# Mutating a minibinder against an acyl-CoA thioesterase

The target, an acyl-CoA thioesterase from the PVC group: MQPLTHRHTLRVRYSETDQMGTFYHARALDWFECTRSEFIRTRLGLSYAEVEARGVFLPVVEAYLHLVGRARYDDLLTIQATLHRHGRARLRFDMEVRQADSGHLVVTGYTVHAFVDAQGRAIRPPSWFLALLEQPLPAPTPSDLTRVTGPEQSRPGSNCDQLPGEG

The starting 64-residue binder: GWEFYVRFNNPKYAGIATRAMRYLVSGDFKALQELKKEVEELAKETGEDLKLIAKKREKDDSEN

Predicted complex (target, then binder):
Amino acid sequence: MQPLTHRHTLRVRYSETDQMGTFYHARALDWFECTRSEFIRTRLGLSYAEVEARGVFLPVVEAYLHLVGRARYDDLLTIQATLHRHGRARLRFDMEVRQADSGHLVVTGYTVHAFVDAQGRAIRPPSWFLALLEQPLPAPTPSDLTRVTGPEQSRPGSNCDQLPGEG
Amino acid sequence: GWEFYVRFNNPKYAGIATRAMRYLVSGDFKALQELKKEVEELAKETGEDLKLIAKKREKDDSEN
């Protein structure tokens, strides 16, 4: 399967900066989480919550961060995410965070996710999940192909700009 | 810059990366080293595949 890519853009908020001489902080994982959420929503046509309502959970089981450059309040950042199958039972998201105007690298890293059920036990990725993931774009609902082109989905949803650190 | 790597089999430890990141950003390297030891002991006690690495690269090898 060809790697799937997604580009997300966000602006660094005041609450995401620190006084310790670095201009970014632990929020890099929140930036990754927002990007993954939008990636999944765009690719599957389902929110992370809807995936969970179907009994499928994707906890992080491995993470890597390399903090390279700086980010300050009100910087515009572009995050490039690439999704791979990680063996037959996991997903891996590779992430690069860059200043949007200069292209300077801020953070690079990845997360690896297991598929588990509501009891936290490992499961095989469901066939419906893989089928949606492997489409070129999320398929619209078969009966209403034009509906989602409406204006409402252009807002970052519930967990990107405000960083809902839900866990 | 800094590198962090965490690995765990049980999702209840997913907050470890966030704690490590906070300590790094705040410059609390003592807490970061204590967290690393905590992860090592947890891996030993549980037998789970848990790992935390936090180190500063001597030179930014920006080839990435």

The site centred on the target strand running from Val61 to Leu67. The binder's first strand lay alongside it, with Trp2, Phe4, Val6 and Phe8 making backbone hydrogen bonds to target Leu67, Leu65, Ala63 and Val61, respectively. A binder helix reached the target's surface near His25.

All structures and binding effects described here were computed, not measured. Each trial altered the baseline, the best design up to that point.

## Trial 1: V6T

For this binder, V6T was predicted to be binding-neutral. Threonine, branched like valine and similar in size, preserved both the backbone hydrogen bond and the packing with target Ala63.

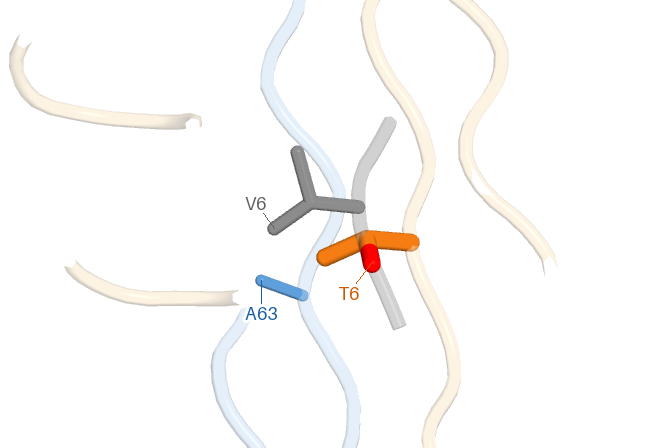
V6T beside target Ala63, with the old side chain gray, the new one orange and target residues blue. Only one of the repeated predictions is pictured each time, with dashes for its possible hydrogen bonds; the text follows the consensus of the predictions, so the two can differ.

## Trial 2: V6K

As a result of V6K, predicted affinity was lost. Valine had fitted against target Ala63, whereas the lysine variant could not be placed reliably. A long, charged side chain probably suited this spot less than compact valine or threonine.

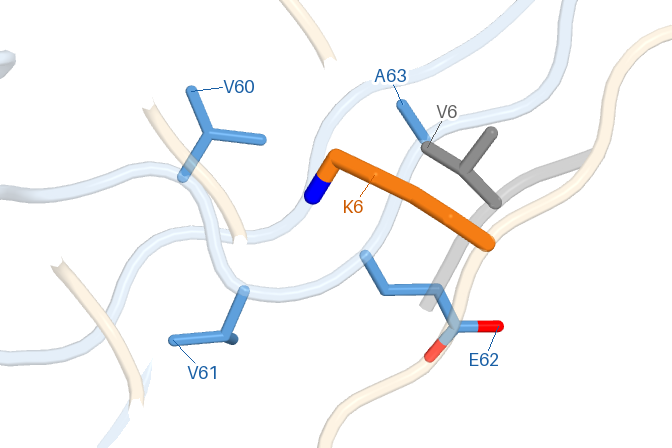
V6K with target Val60 through Ala63.

## Trial 3: M21F

The modelled complex bearing M21F was likely no tighter or looser than the baseline. Met21, in the binder's helix, had only grazed target Leu65. Phenylalanine reached target Leu29, Val60 and Ala63, and binder Trp2 met target His25, but the extra contact brought no clear advantage.

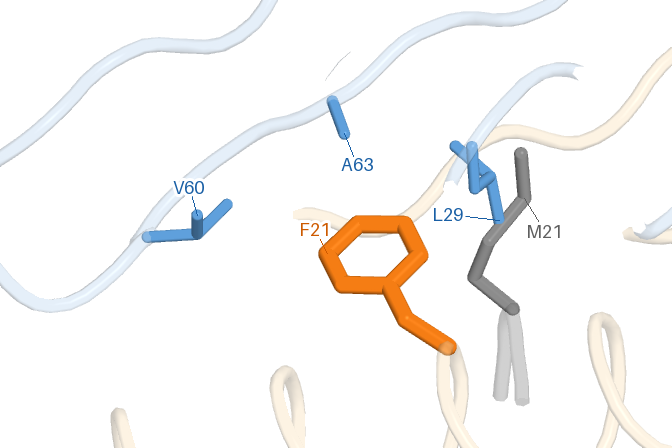
M21F with target Leu29, Val60 and Ala63, the old binder overlaid on the new pose.

## Trial 4: R22H

For predicted binding, R22H was inconsequential. The helix's Arg22 had brushed target Ala26, and histidine made no lasting contact, so there was apparently little to lose.

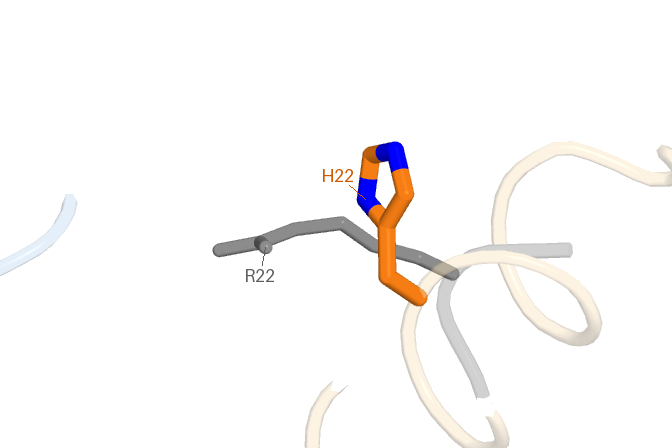
R22H, the old binder overlaid on the new pose, with no target residue near enough to draw.

## Trial 5: V25M

V25M was computed to be binding-neutral. The longer side chain traded target Tyr24 and His25 for Ala26 and Leu29, seemingly an even exchange along the helical surface.

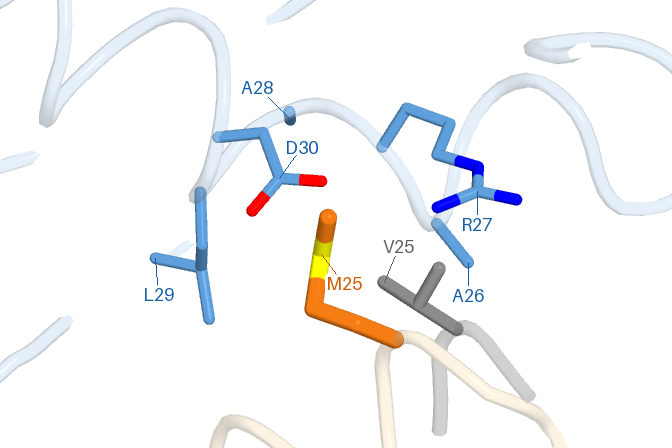
V25M with target Ala26 through Asp30, the old binder overlaid on the new pose.

## Trial 6: E3I

With E3I, predicted affinity was neither gained nor lost. Isoleucine gave up glutamate's hydrogen bond to target Tyr64 but lay against both Tyr64 and His66. The binder shifted, and its Arg57 lost its hydrogen bond and packing with target His66. The new nonpolar contact may have offset these losses.

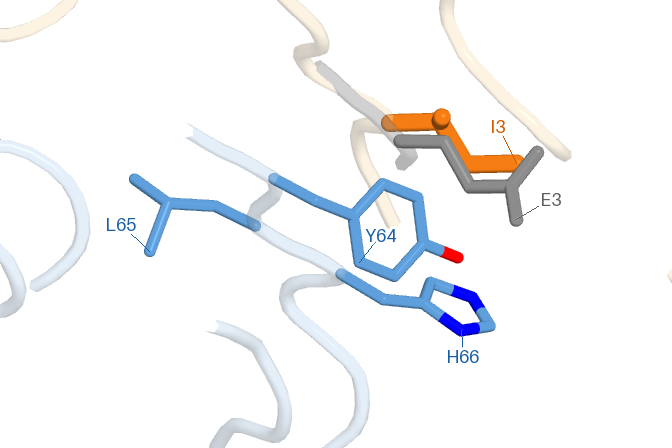
E3I with target Tyr64, Leu65 and His66.

## Trial 7: Y5H

The modelled complex bearing Y5H was likely tighter than the baseline. Tyr5 had hydrogen-bonded to target Glu62 and rested against Glu62 and Tyr64. Histidine kept the bond and the Tyr64 contact and added a hydrogen bond to target Tyr110. Its smaller ring, with two nitrogens, plausibly bridged these polar partners better. Y5H entered the baseline.

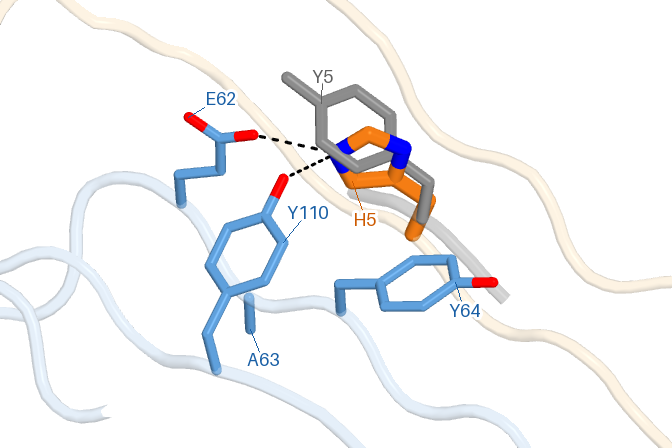
Y5H with target Glu62, Ala63, Tyr64 and Tyr110.

## Trial 8: F8L

For predicted binding, F8L was beneficial, and it too was carried forward. Both residues made the same backbone hydrogen bond to target Val61, so the contacts did not explain the gain. A smaller hydrophobic side chain may have fitted the end of the binder's strand more easily.

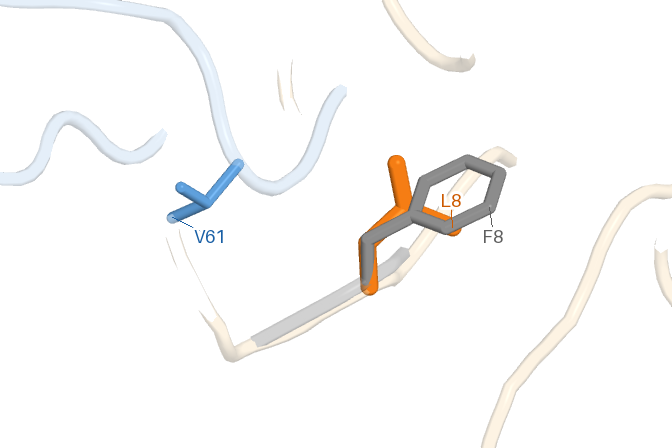
F8L beside target Val61.

## Trial 9: L8Q

L8Q was predicted to hinder binding. Glutamine retained the backbone bond to target Val61 and also pressed against that residue, while binder Arg7 gained a salt bridge with target Glu62. However, binder Asn9 lost its own backbone bond to Val61. A polar amide may have been a poor replacement for leucine beside this nonpolar residue.

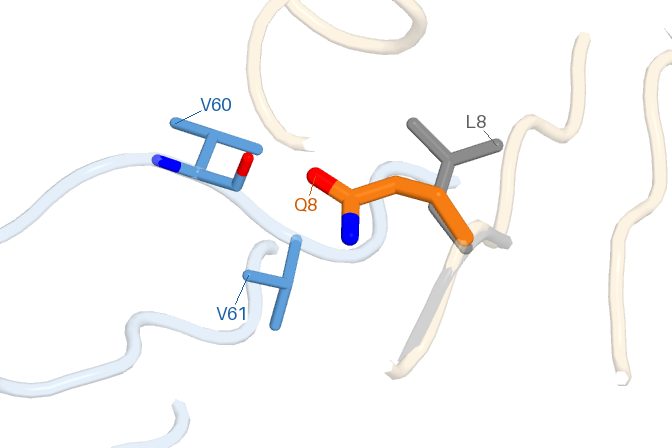
L8Q with target Val60 and Val61.

## Trial 10: A17G

As a result of A17G, much predicted affinity was lost. Ala17, in the binder's helix, had only lightly touched target Val60. Glycine made no stable contact, although binder Arg57 gained a hydrogen bond to target Tyr64. So small a lost contact hardly explained the effect; glycine's flexibility may have destabilized the helix.

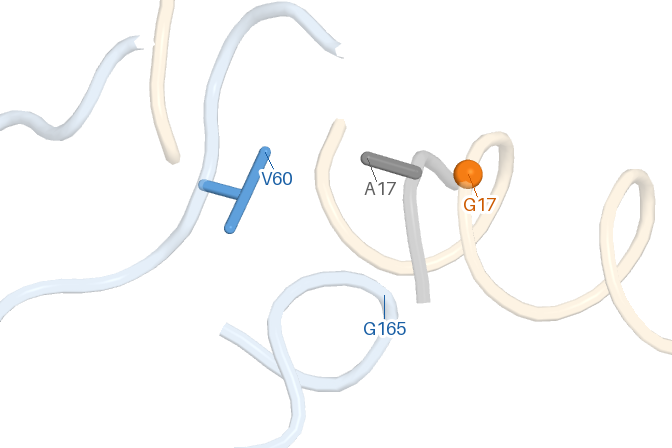
A17G with target Val60 and Gly165.

## Trial 11: R7K

The modelled complex bearing R7K was likely as tight as the baseline. Lysine, also long and positively charged, lay against target Glu62 as arginine had.

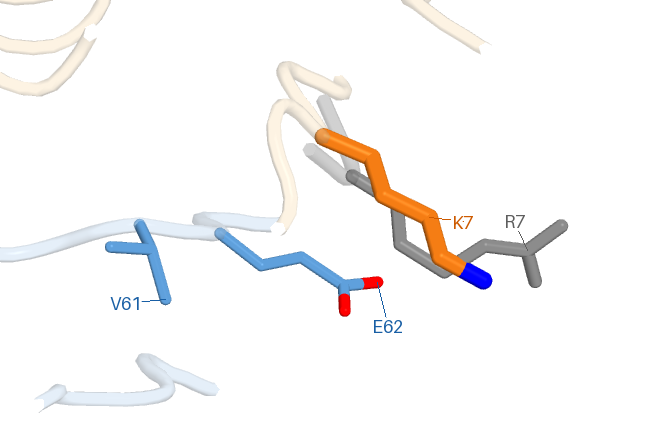
R7K with target Val61 and Glu62.

## Trial 12: F4Y

For predicted binding, F4Y was highly beneficial, and it joined Y5H and F8L in the baseline. Phe4 had been contacting target Leu29 and Leu65. Tyrosine lay against Leu65 and Leu67, keeping the backbone bond to Leu65.

The binder also settled into a different position. Its His5, Lys12 and Ala17 gained contacts with target Glu62, Gly120 and Val61, respectively. Binder Val6 lost its packing with target Ala63, and binder Asn9 lost hydrogen bonds to target Val61 and Arg90. No hydrogen bond from the new hydroxyl to the target appeared, so the gain may have come from this overall reseating.

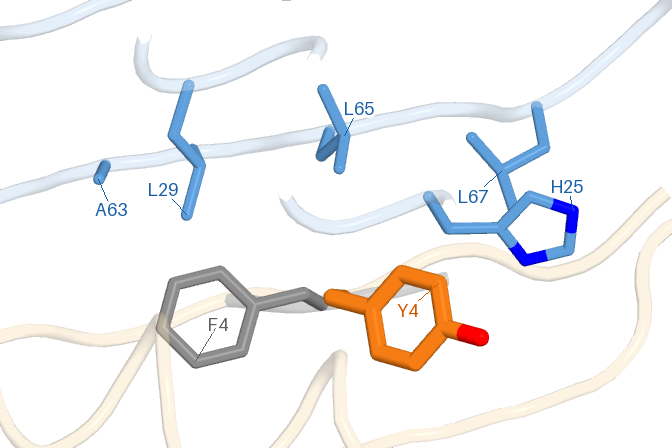
F4Y with target His25, Leu29, Ala63, Leu65 and Leu67.

## Trial 13: R22Y

R22Y was predicted to be binding-neutral. By now, binder Arg22 touched target Leu29 and formed a salt bridge with Asp30. Tyrosine substituted a hydrogen bond to Asp30 and spread across Ala26, Leu29 and Asp30, apparently compensating for the lost charge pair.

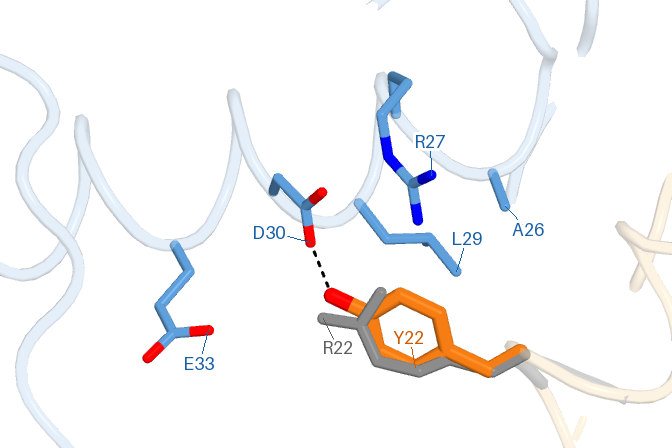
R22Y with target Ala26, Leu29, Asp30 and Glu33.

## Trial 14: L8Q

With L8Q in the baseline containing Tyr4, predicted affinity fell sharply. The backbone bond to target Val61 again survived, and binder Trp2 and Ala14 gained contacts with target Leu67 and Pro59. However, binder Val25 left target Leu65, and binder Lys59 and Asp61 both parted from target His66. These distant changes suggested that position 8 influenced how the whole binder sat.

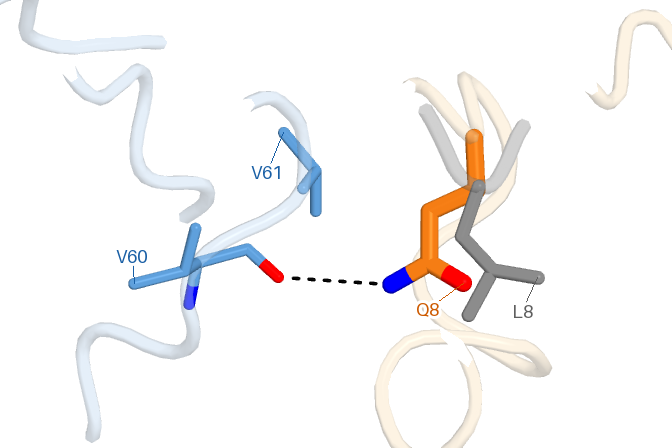
L8Q in the Tyr4 binder, with target Val60 and Val61.

## Trial 15: D61A

The modelled complex bearing D61A was likely no different in strength from the baseline. Alanine removed this binder loop's hydrogen bond to target His66, and binder Val25 lost contact with target Leu65. Neither interaction seemed essential.

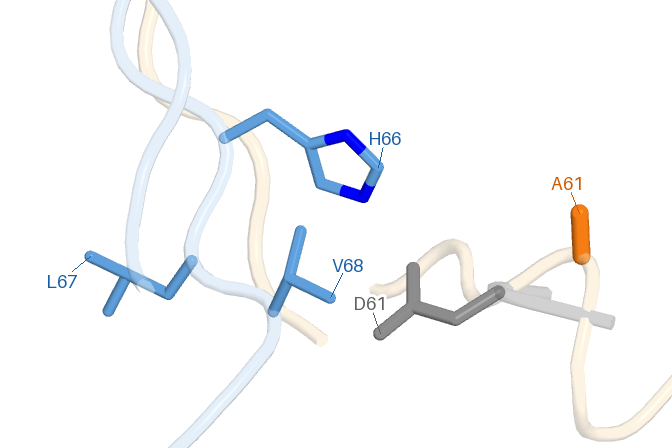
D61A with target His66, Leu67 and Val68.

## Trial 16: W2E

For predicted binding, W2E was inconsequential. Despite the very different chemistry, glutamate kept tryptophan's backbone hydrogen bond to target Leu67, suggesting that the main chain did the work here.

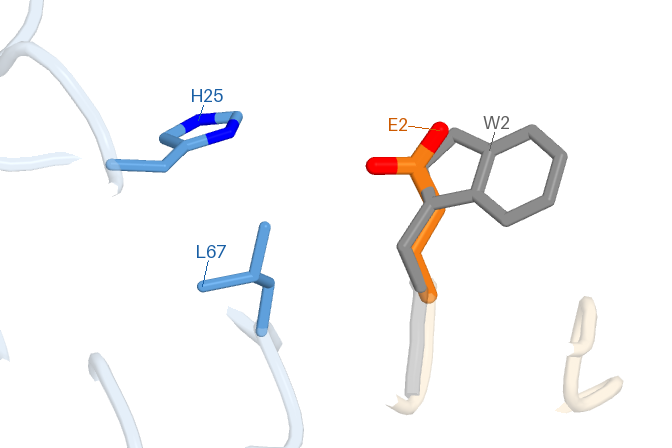
W2E with target His25 and Leu67.

## Trial 17: K12R

K12R was computed to be binding-neutral. Arginine preserved the binder loop's contact with target Gly120. It also brought its positive charge near target Arg121, without an evident net penalty.

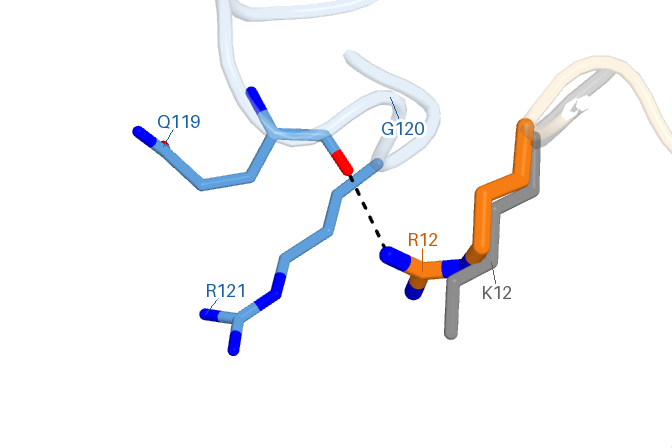
K12R with target Gln119, Gly120 and Arg121.

## What the predictions favor

The best design carried F4Y + Y5H + F8L: GWEYHVRLNNPKYAGIATRAMRYLVSGDFKALQELKKEVEELAKETGEDLKLIAKKREKDDSEN

It had a confidently modelled interface and was predicted to bind far better than the starting design.

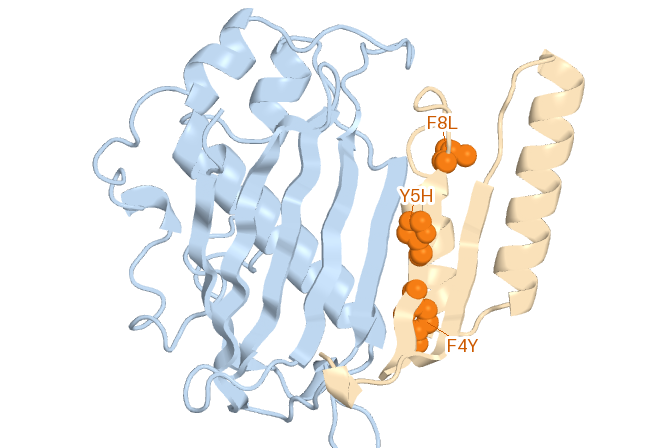
The final complex, with the target pale blue, the binder pale orange and the mutated side chains as orange spheres.

The predictions favor a binder strand paired with target Val61 through Leu67, anchored by backbone hydrogen bonds from positions 2, 4, 6 and 8. Along it, they favor tyrosine at 4 against target Leu65 and Leu67, histidine at 5 between target Glu62 and Tyr110, compact valine or threonine at 6, and leucine at 8. In the binder's helix, they favor keeping Ala17 beside target Val60 and Val61.

Binder positions 2, 3, 7, 12, 21, 22, 25 and 61 tolerated the replacements tried, and extra contacts alone did not ensure better predicted binding. The choices to avoid are lysine at 6, glutamine at 8 and glycine at 17.